Scientist: The binder covers a mostly helical surface of a bacterial MPN domain-containing protein, where exposed hydrophobic side chains lie among charged ones.

The target sequence is: MKIRKRDIEEIFAQGEIEAPIEACGYLGGKNGVIKKIFPMRNVDESKDHFSLDPAEQFKVMREARIEGFDILGVYHTHPNSPARPSEEDIKLAYDADKIYVIASLEGGKREAKVFKILEGAVKEEFLEIEQ

The starting binder, an 82-residue minibinder, is: GEEERRERRRRMLERVRSKARRAIRDLQKIYEVAETAKGVENPKYSGLKTEEDREYAKEFATEHLEQKRKILAQAKAELAEL

Modelled complex:
């Protein structure tokens, strides 16, 4: 999975601005390359979980399609925990083809990882940051 | 004591009920998208004019209905334990 440096920095910046609330959004792109970040509102307004509004989800899906992108997956930030999916994230994952990018800000240290999640099984994949 | 336990149960119960109410509202929104995909006019989704847009609305509804049903089932199981 590939992402531009400026796009991953945008995720971290959103997370820093919205902390202690988990920031979240959709990842737009094609063929394993993330090309656009779609920031979205965490309707839970929570420091340790997030939910998206279905109306906003559909709106972003349409916006991405108009711009020529697929929705590759979802991202969220962990202001005070490692870059690993929570038990709830694992339980609610339903699409093996979607990626889950988790950006940690724990201890003021930026770290991002990408996962695929299917039937409770978590597989970390390599996240290549392009200059 | 017992009063602290009762208050903890009340807070837990209200959290689970709130989770269920949100899941129900979200299901209603997803059903609105699905109805628009079948040709029912809805001002919220007035931009759904093409067959491709309608196919996207069906895909969206199929994907997200399952997720919200899981959340509601989880909340129901938690309520049964209280």
């Amino acid at each position: 999975m590939k992402i531009r440096k400026r796009d991953i920095e945008e995720i971290f910046a959103q997370g820093e601005i919205e902390a202690p609330i988990e920031a979240c959004g959709y990842l737009g792109g094609k063929n394993g390359v993330i090309k656009k970040i779609f920031p979205m509102r965490n309707v839970d307004e929570s420091k340790d979980h997030f939910s998206l509004d279905p109306a906003e989800q559909f709106k972003v899906m349409r916006e991405a399609r108009i711009e020529g992108f697929d929705i590759l997956g979802v991202y969220h930030t962990h202001p005070n925990s490692p870059a690993r999916p929570s038990e709830e994230d694992i339980k609610l994952a339903y699409d093996a083809d979607k990626i889950y990018v988790i950006a940690s800000l724990e201890g003021g240290k930026r770290e991002a990882k990408v996962f695929k999640i299917l039937e409770g099984a978590v597989k970390e994949e390599f996240l290549e940051i392009e200059q | 004591g017992e009063e602290e336990r009762r208050e903890r149960r009340r807070r837990m119960l209200e959290r689970v009920r709130s989770k269920a109410r949100r899941a129900i509202r979200d299901l209603q929104k997803i059903y609105e998208v699905a109805e628009t995909a079948k040709g029912v006019e809805n001002p919220k989704y007035s931009g759904l004019k093409t067959e491709e847009d309608r196919e996207y609305a069906k895909e969206f509804a199929t994907e997200h209905l399952e997720q919200k049903r899981k959340i509601l089932a989880q909340a129901k199981a938690e309520l049964a334990e209280l």

Colleague: All structures and binding effects here are computed predictions, not experimental findings. Each design carries one binder mutation and is compared with the reference, the best design so far.

Scientist: What happens with proline in place of Phe60, which rests against the target's Pro54, Gln57, Phe58 and Met61 from the binder's second helix?

Colleague: Predicted affinity falls sharply, and no reliable pose emerges. Proline removes the aromatic ring and probably disrupts the helix too.

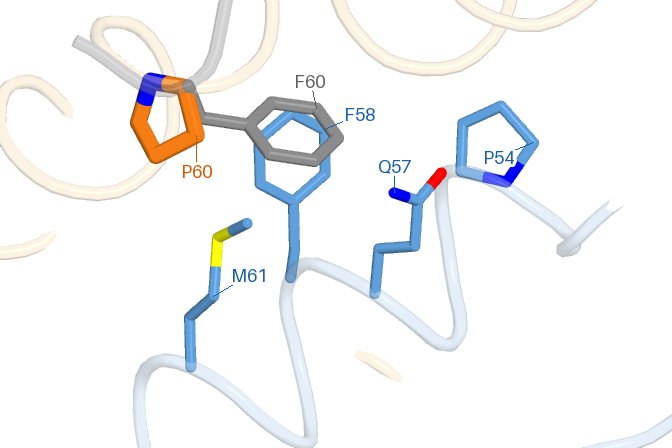
Proline in place of Phe60 near target Pro54, Gln57, Phe58 and Met61, with the old side chain gray, the new one orange and the target blue. The close-ups each come from a single predicted structure, whose polar contacts are dashed; the text counts only contacts that most of the models share.

Scientist: And tyrosine in place of Phe60, against that same patch?

Colleague: That is expected to hurt, and the binder's placement becomes uncertain. The ring survives, so perhaps the site cannot accommodate the added hydroxyl.

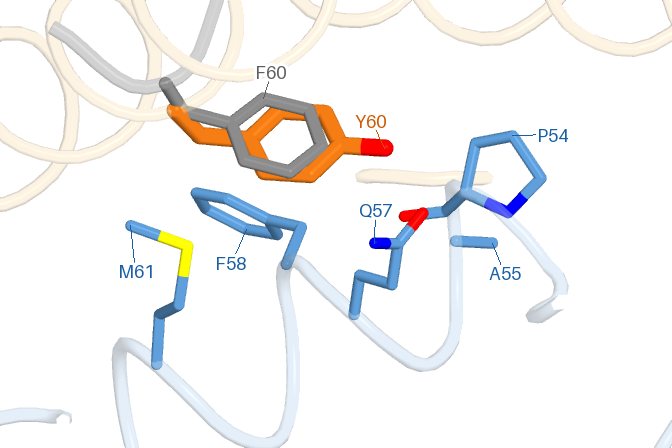
Tyrosine in place of Phe60, with target Pro54, Ala55, Gln57, Phe58 and Met61.

Scientist: Leu48, in the binder's loop, touches the target's Phe58 and Arg62. What about valine in place of Leu48?

Colleague: The modelled interface improves, and this becomes the reference. Valine keeps Phe58 but lets go of Arg62. A shorter hydrophobic side chain may fit more comfortably, though the contacts alone don't explain the gain.

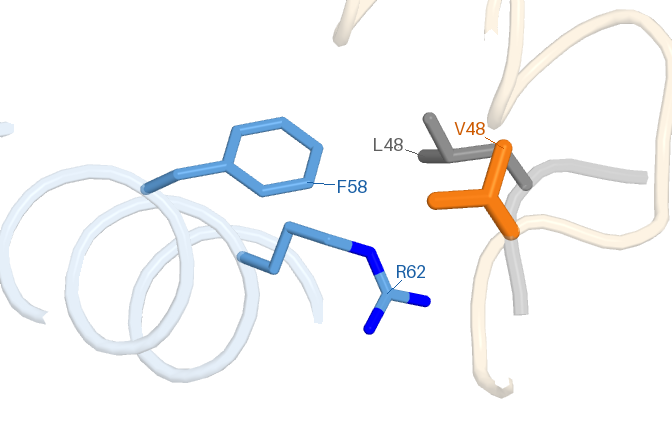
Valine in place of Leu48, with target Phe58 and Arg62.

Scientist: With Val48 carried forward, how about leucine in place of Gln67, a second-helix residue lying against the target's Tyr94?

Colleague: Predicted affinity holds about level, so the reference stays. Leucine also meets Tyr94, while the binder's Glu63 loses its hold on that ring. The glutamine amide seems dispensable.

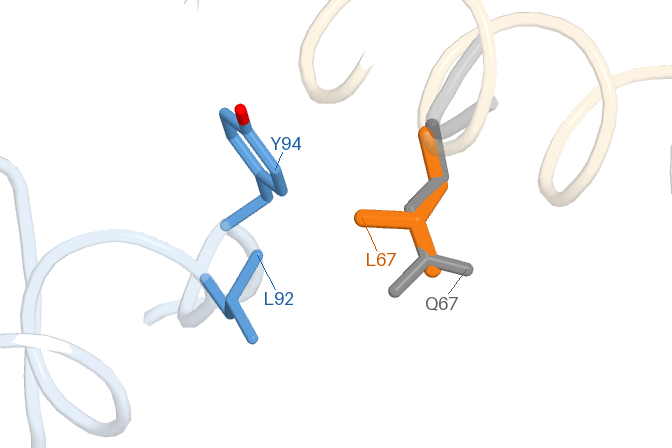
Leucine in place of Gln67, with target Leu92 and Tyr94.

Scientist: The binder's Asp53, in the second helix, forms a salt bridge with the target's Arg62. What does glutamine in place of Asp53 do?

Colleague: The modelled interface deteriorates. Glutamine only grazes the target's Phe58 and Arg62, and the binder's Tyr45 loses its packing. Salt bridges appear elsewhere, but apparently cannot make up for these losses.

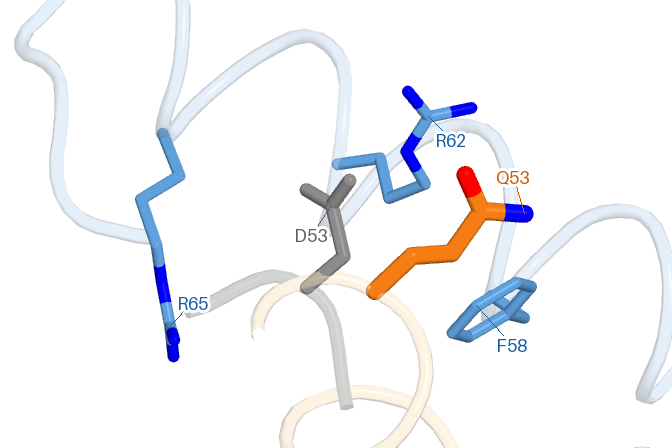
Glutamine in place of Asp53, with target Phe58, Arg62 and Arg65.

Scientist: On that helix, Glu63 touches and hydrogen-bonds to the target's Tyr94, close to the like-charged Asp95. What about leucine in place of Glu63?

Colleague: Predicted affinity falls. Leucine still touches Tyr94, without the hydrogen bond or the charge clash. A purely hydrophobic side chain may suit this polar edge poorly.

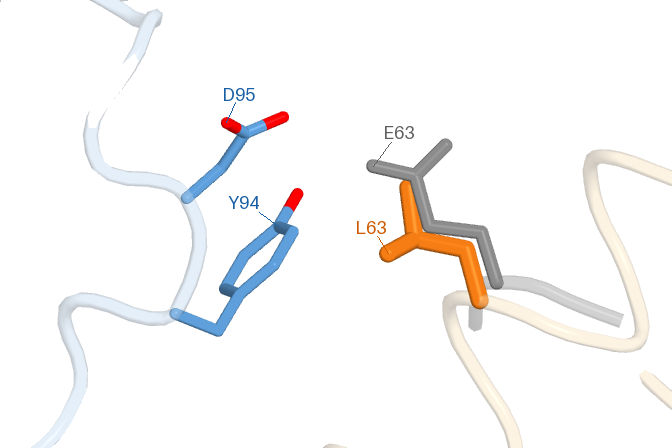
Leucine in place of Glu63, with target Tyr94 and Asp95.

Scientist: And glutamine in place of Ala57, which sits on the second helix against the target's Phe58?

Colleague: It is expected to hurt badly, and no dependable pose remains. Alanine probably fills a tight gap that cannot take a longer, polar side chain.

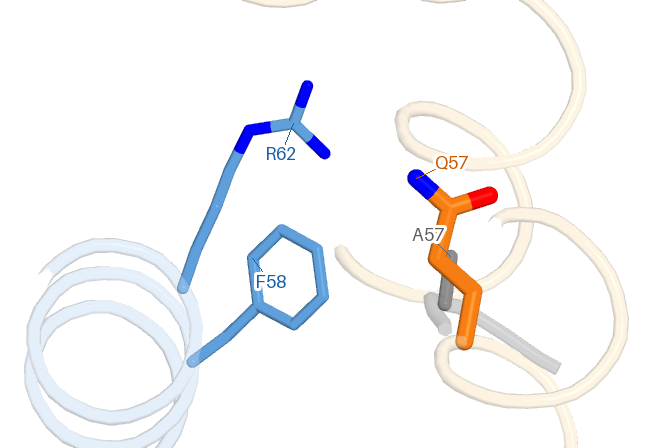
Glutamine in place of Ala57, with target Phe58 and Arg62.

Scientist: In the reference, His64 of the second helix only brushes the target's Tyr26, Gln57, Met61 and Tyr94. What of aspartate in place of His64?

Colleague: The modelled interface deteriorates severely, leaving the pose unresolved. Such light contacts explain little, but a short acidic side chain may be costly to bury here.

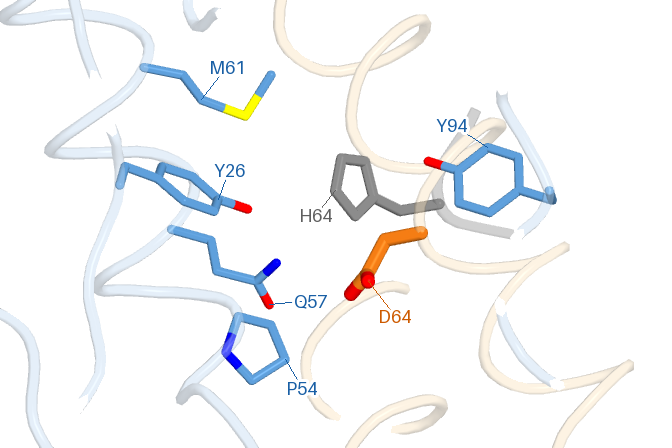
Aspartate in place of His64, with target Tyr26, Pro54, Gln57, Met61 and Tyr94.

Scientist: Tyr45 reaches from the loop to the target's Ala55 and Phe58. How does alanine in place of Tyr45 fare?

Colleague: Predicted affinity drops. Alanine makes no lasting target contact, and the binder's Tyr56 loses the target's Met61. The ring likely helps seat this region.

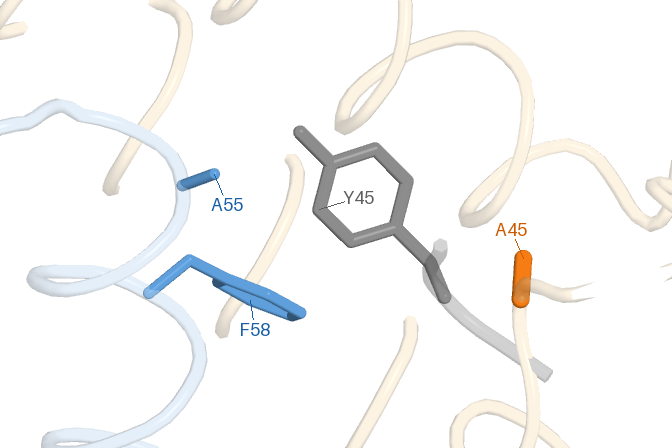
Alanine in place of Tyr45, with target Ala55 and Phe58.

Scientist: The backbone of Gly47, also in the loop, hydrogen-bonds to the target's Arg62. And valine in place of Gly47?

Colleague: That is expected to hurt. Valine keeps the bond and adds packing against Arg62, but the binder's Glu63 parts from the target's Tyr94. A branched residue may strain a loop shaped around glycine.

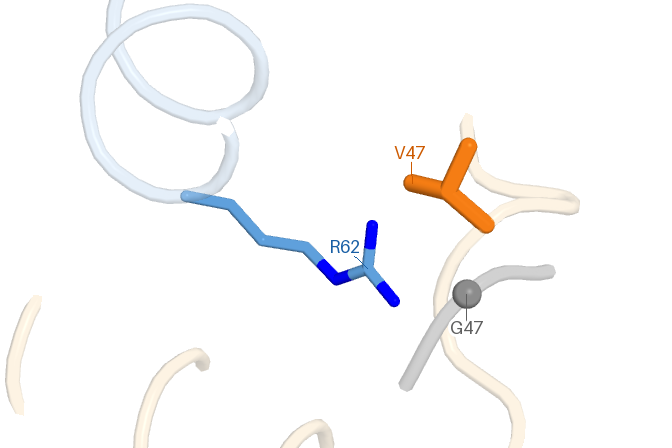
Valine in place of Gly47, with target Arg62.

Scientist: Back at the contact with the target's Tyr94, what about glutamate in place of Gln67?

Colleague: Here predicted affinity falls, although the Tyr94 contact persists. Since neutral leucine is tolerated, the charge is the likely problem, perhaps because the target's Asp95 is nearby.

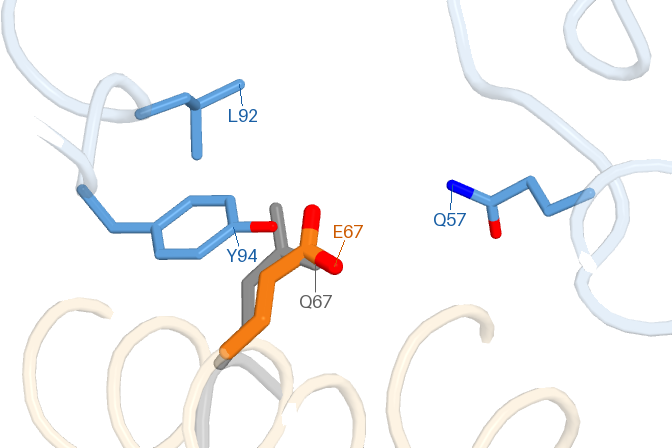
Glutamate in place of Gln67, with target Gln57, Leu92 and Tyr94.

Scientist: How about methionine in place of Phe60, on the target's patch from Pro54 to Met61?

Colleague: The modelled interface deteriorates greatly, with no trustworthy pose. Methionine is hydrophobic, but its flexible chain presumably cannot stand in for a flat, rigid ring.

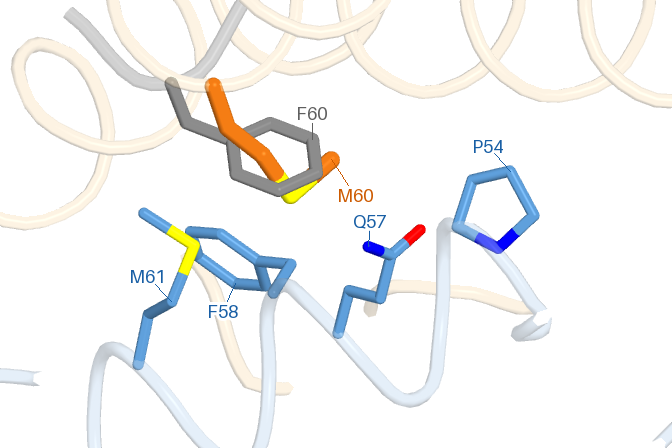
Methionine in place of Phe60, with target Pro54, Gln57, Phe58 and Met61.

Scientist: On the first helix, Lys29 pairs with the target's Asp53 and touches its Pro54. What does arginine in place of Lys29 do?

Colleague: It lowers predicted affinity. Arginine keeps both the salt bridge and the Pro54 contact, so the local contacts offer no explanation. Farther off, the binder's Tyr45 loses the target's Phe58, which may contribute.

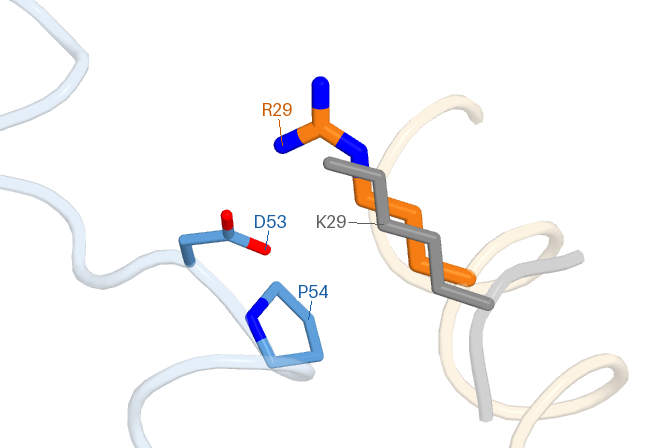
Arginine in place of Lys29, with target Asp53 and Pro54.

Scientist: And histidine in place of Phe60, facing the target's Pro54, Gln57, Phe58 and Met61?

Colleague: Predicted affinity falls steeply, and the binder has no convincing placement. Histidine's ring is smaller and more polar. Taken together, the substitutions here suggest a need for both phenylalanine's shape and its nonpolar character.

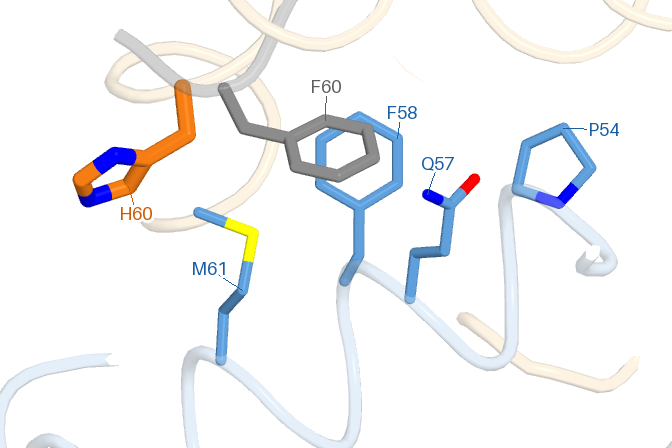
Histidine in place of Phe60, with target Pro54, Gln57, Phe58 and Met61.

Scientist: What about asparagine in place of Glu63, the hydrogen-bond partner of the target's Tyr94?

Colleague: Predicted affinity is essentially unchanged. Asparagine has no stable target contact, while the binder's Ile71 picks up Tyr94. So losing the hydrogen bond probably cannot by itself explain the leucine result.

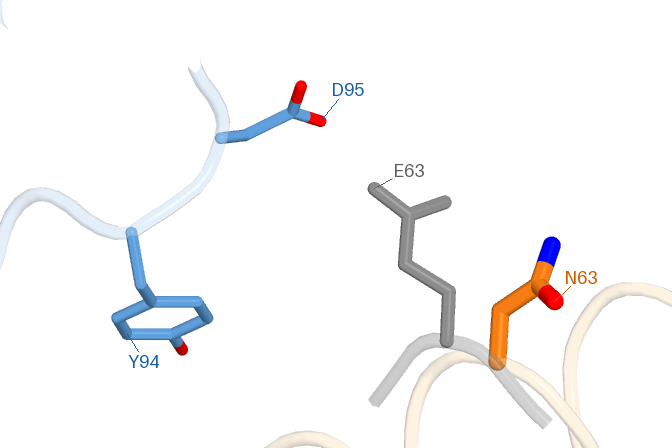
Asparagine in place of Glu63, with target Tyr94 and Asp95.

Scientist: And glutamate in place of Tyr45, whose ring meets the target's Ala55 and Phe58?

Colleague: The modelled interface deteriorates. Glutamate finds no lasting partner, and the binder's Gly47 and Glu52 lose their links to the target's Arg62 and Arg65, respectively. As with alanine, removing the ring seems to unsettle the neighbours.

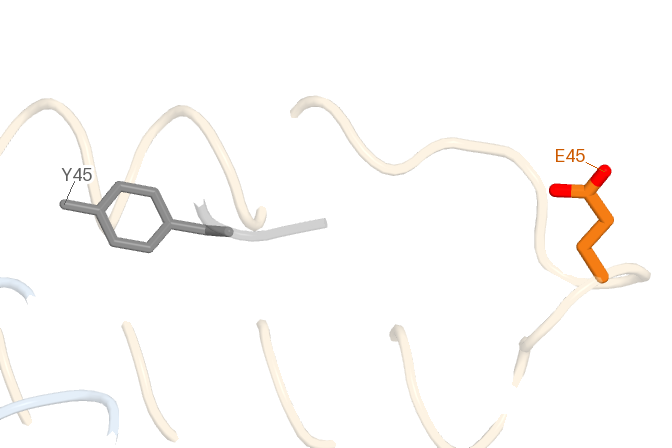
Glutamate in place of Tyr45, with the old binder laid onto the new pose and no target residue close enough to draw.

Scientist: How does tyrosine in place of Glu63 fare, beside the target's Tyr94 and Asp95?

Colleague: It is expected neither to help nor to hurt appreciably. Tyrosine touches and hydrogen-bonds to Asp95, and contacts appear elsewhere without a net gain. This position seems to accept varied side chains with a polar group.

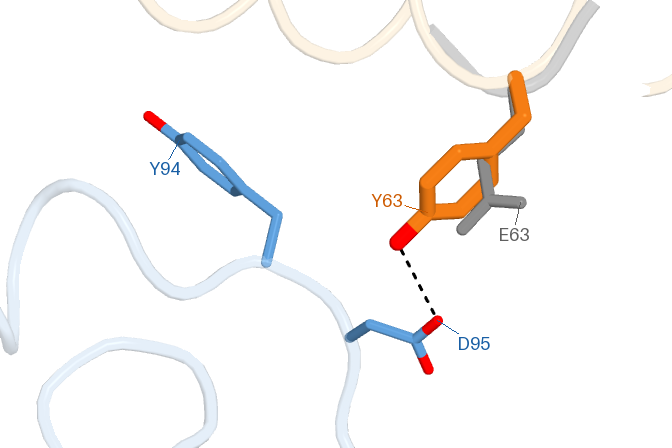
Tyrosine in place of Glu63, with target Tyr94 and Asp95.

Scientist: Glu52, on the second helix, forms a salt bridge with the target's Arg65. What about aspartate in place of Glu52?

Colleague: The modelled interface is much the same, and the Val48 design remains the reference. Aspartate keeps the bridge, probably because the flexible arginine can reach either acid.

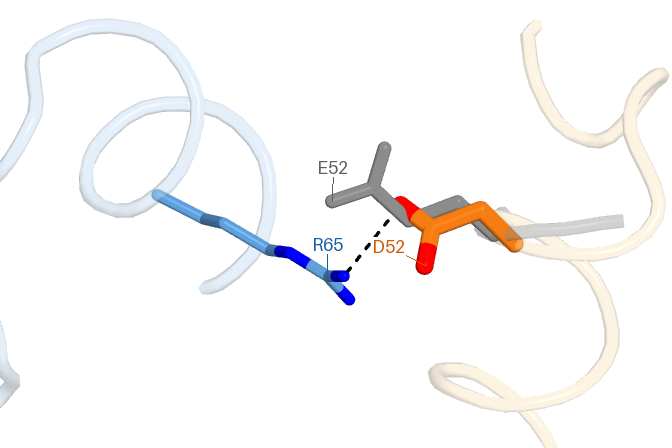
Aspartate in place of Glu52, with target Arg65.

Scientist: And lysine in place of His64, which lightly touches the target's Tyr26, Gln57, Met61 and Tyr94?

Colleague: Predicted affinity rises greatly, making this the new reference. Lysine itself only skims the target's Tyr26, but the pose shifts. On the binder's first helix, Arg9 gains a salt bridge to the target's Glu87, despite nearing the like-charged Lys91, and Met12 settles against Glu87 too. The binder's Lys29 and Val33 lose their contacts. The gain likely comes from this repositioning, though lysine's own contacts don't show why it happens.

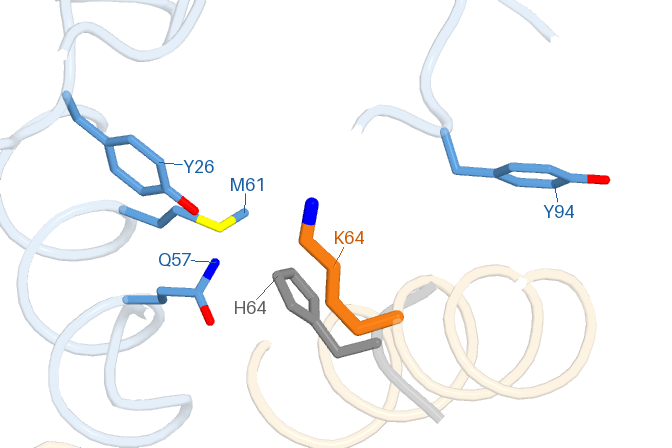
Lysine in place of His64, with target Tyr26, Gln57, Met61 and Tyr94.

Scientist: Which design is best overall?

Colleague: The one combining Val48 and Lys64. Its interface is confidently modelled, and its predicted affinity is far above that of the start.

Its sequence is: GEEERRERRRRMLERVRSKARRAIRDLQKIYEVAETAKGVENPKYSGVKTEEDREYAKEFATEKLEQKRKILAQAKAELAEL

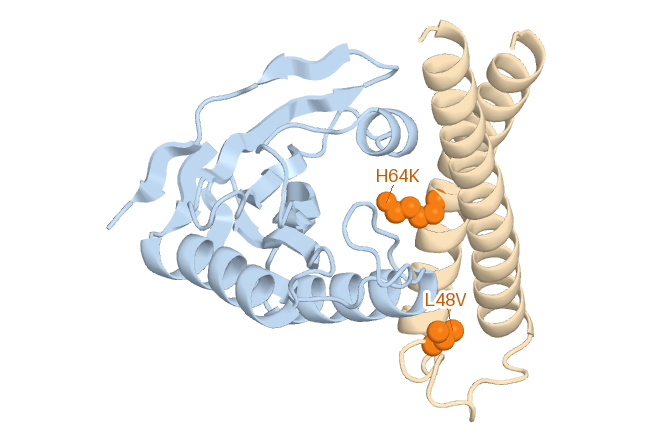
The final complex, with the target pale blue, the binder pale orange and the side chains that differ from the start as orange spheres.

Scientist: So what does this target want from a binder?

Colleague: The predictions favor hydrophobic packing around the target's Phe58: phenylalanine at binder position 60, a small alanine at 57 and valine at 48. Acids at binder positions 52 and 53 pair with the target's Arg65 and Arg62. Lysine is favored at 64, in a pose where the binder's Arg9, Arg15, Lys19 and Arg22 meet the target's acidic Glu87, Glu88 and Asp44, although those pairings are not tested individually.

On the binder, the predictions argue against replacing Phe60, enlarging Ala57 or Gly47, or neutralizing Asp53. They also disfavor removing Tyr45's ring or putting arginine at 29, at least in the earlier pose. Leucine at 63 and acids at 64 or 67 are likewise best avoided.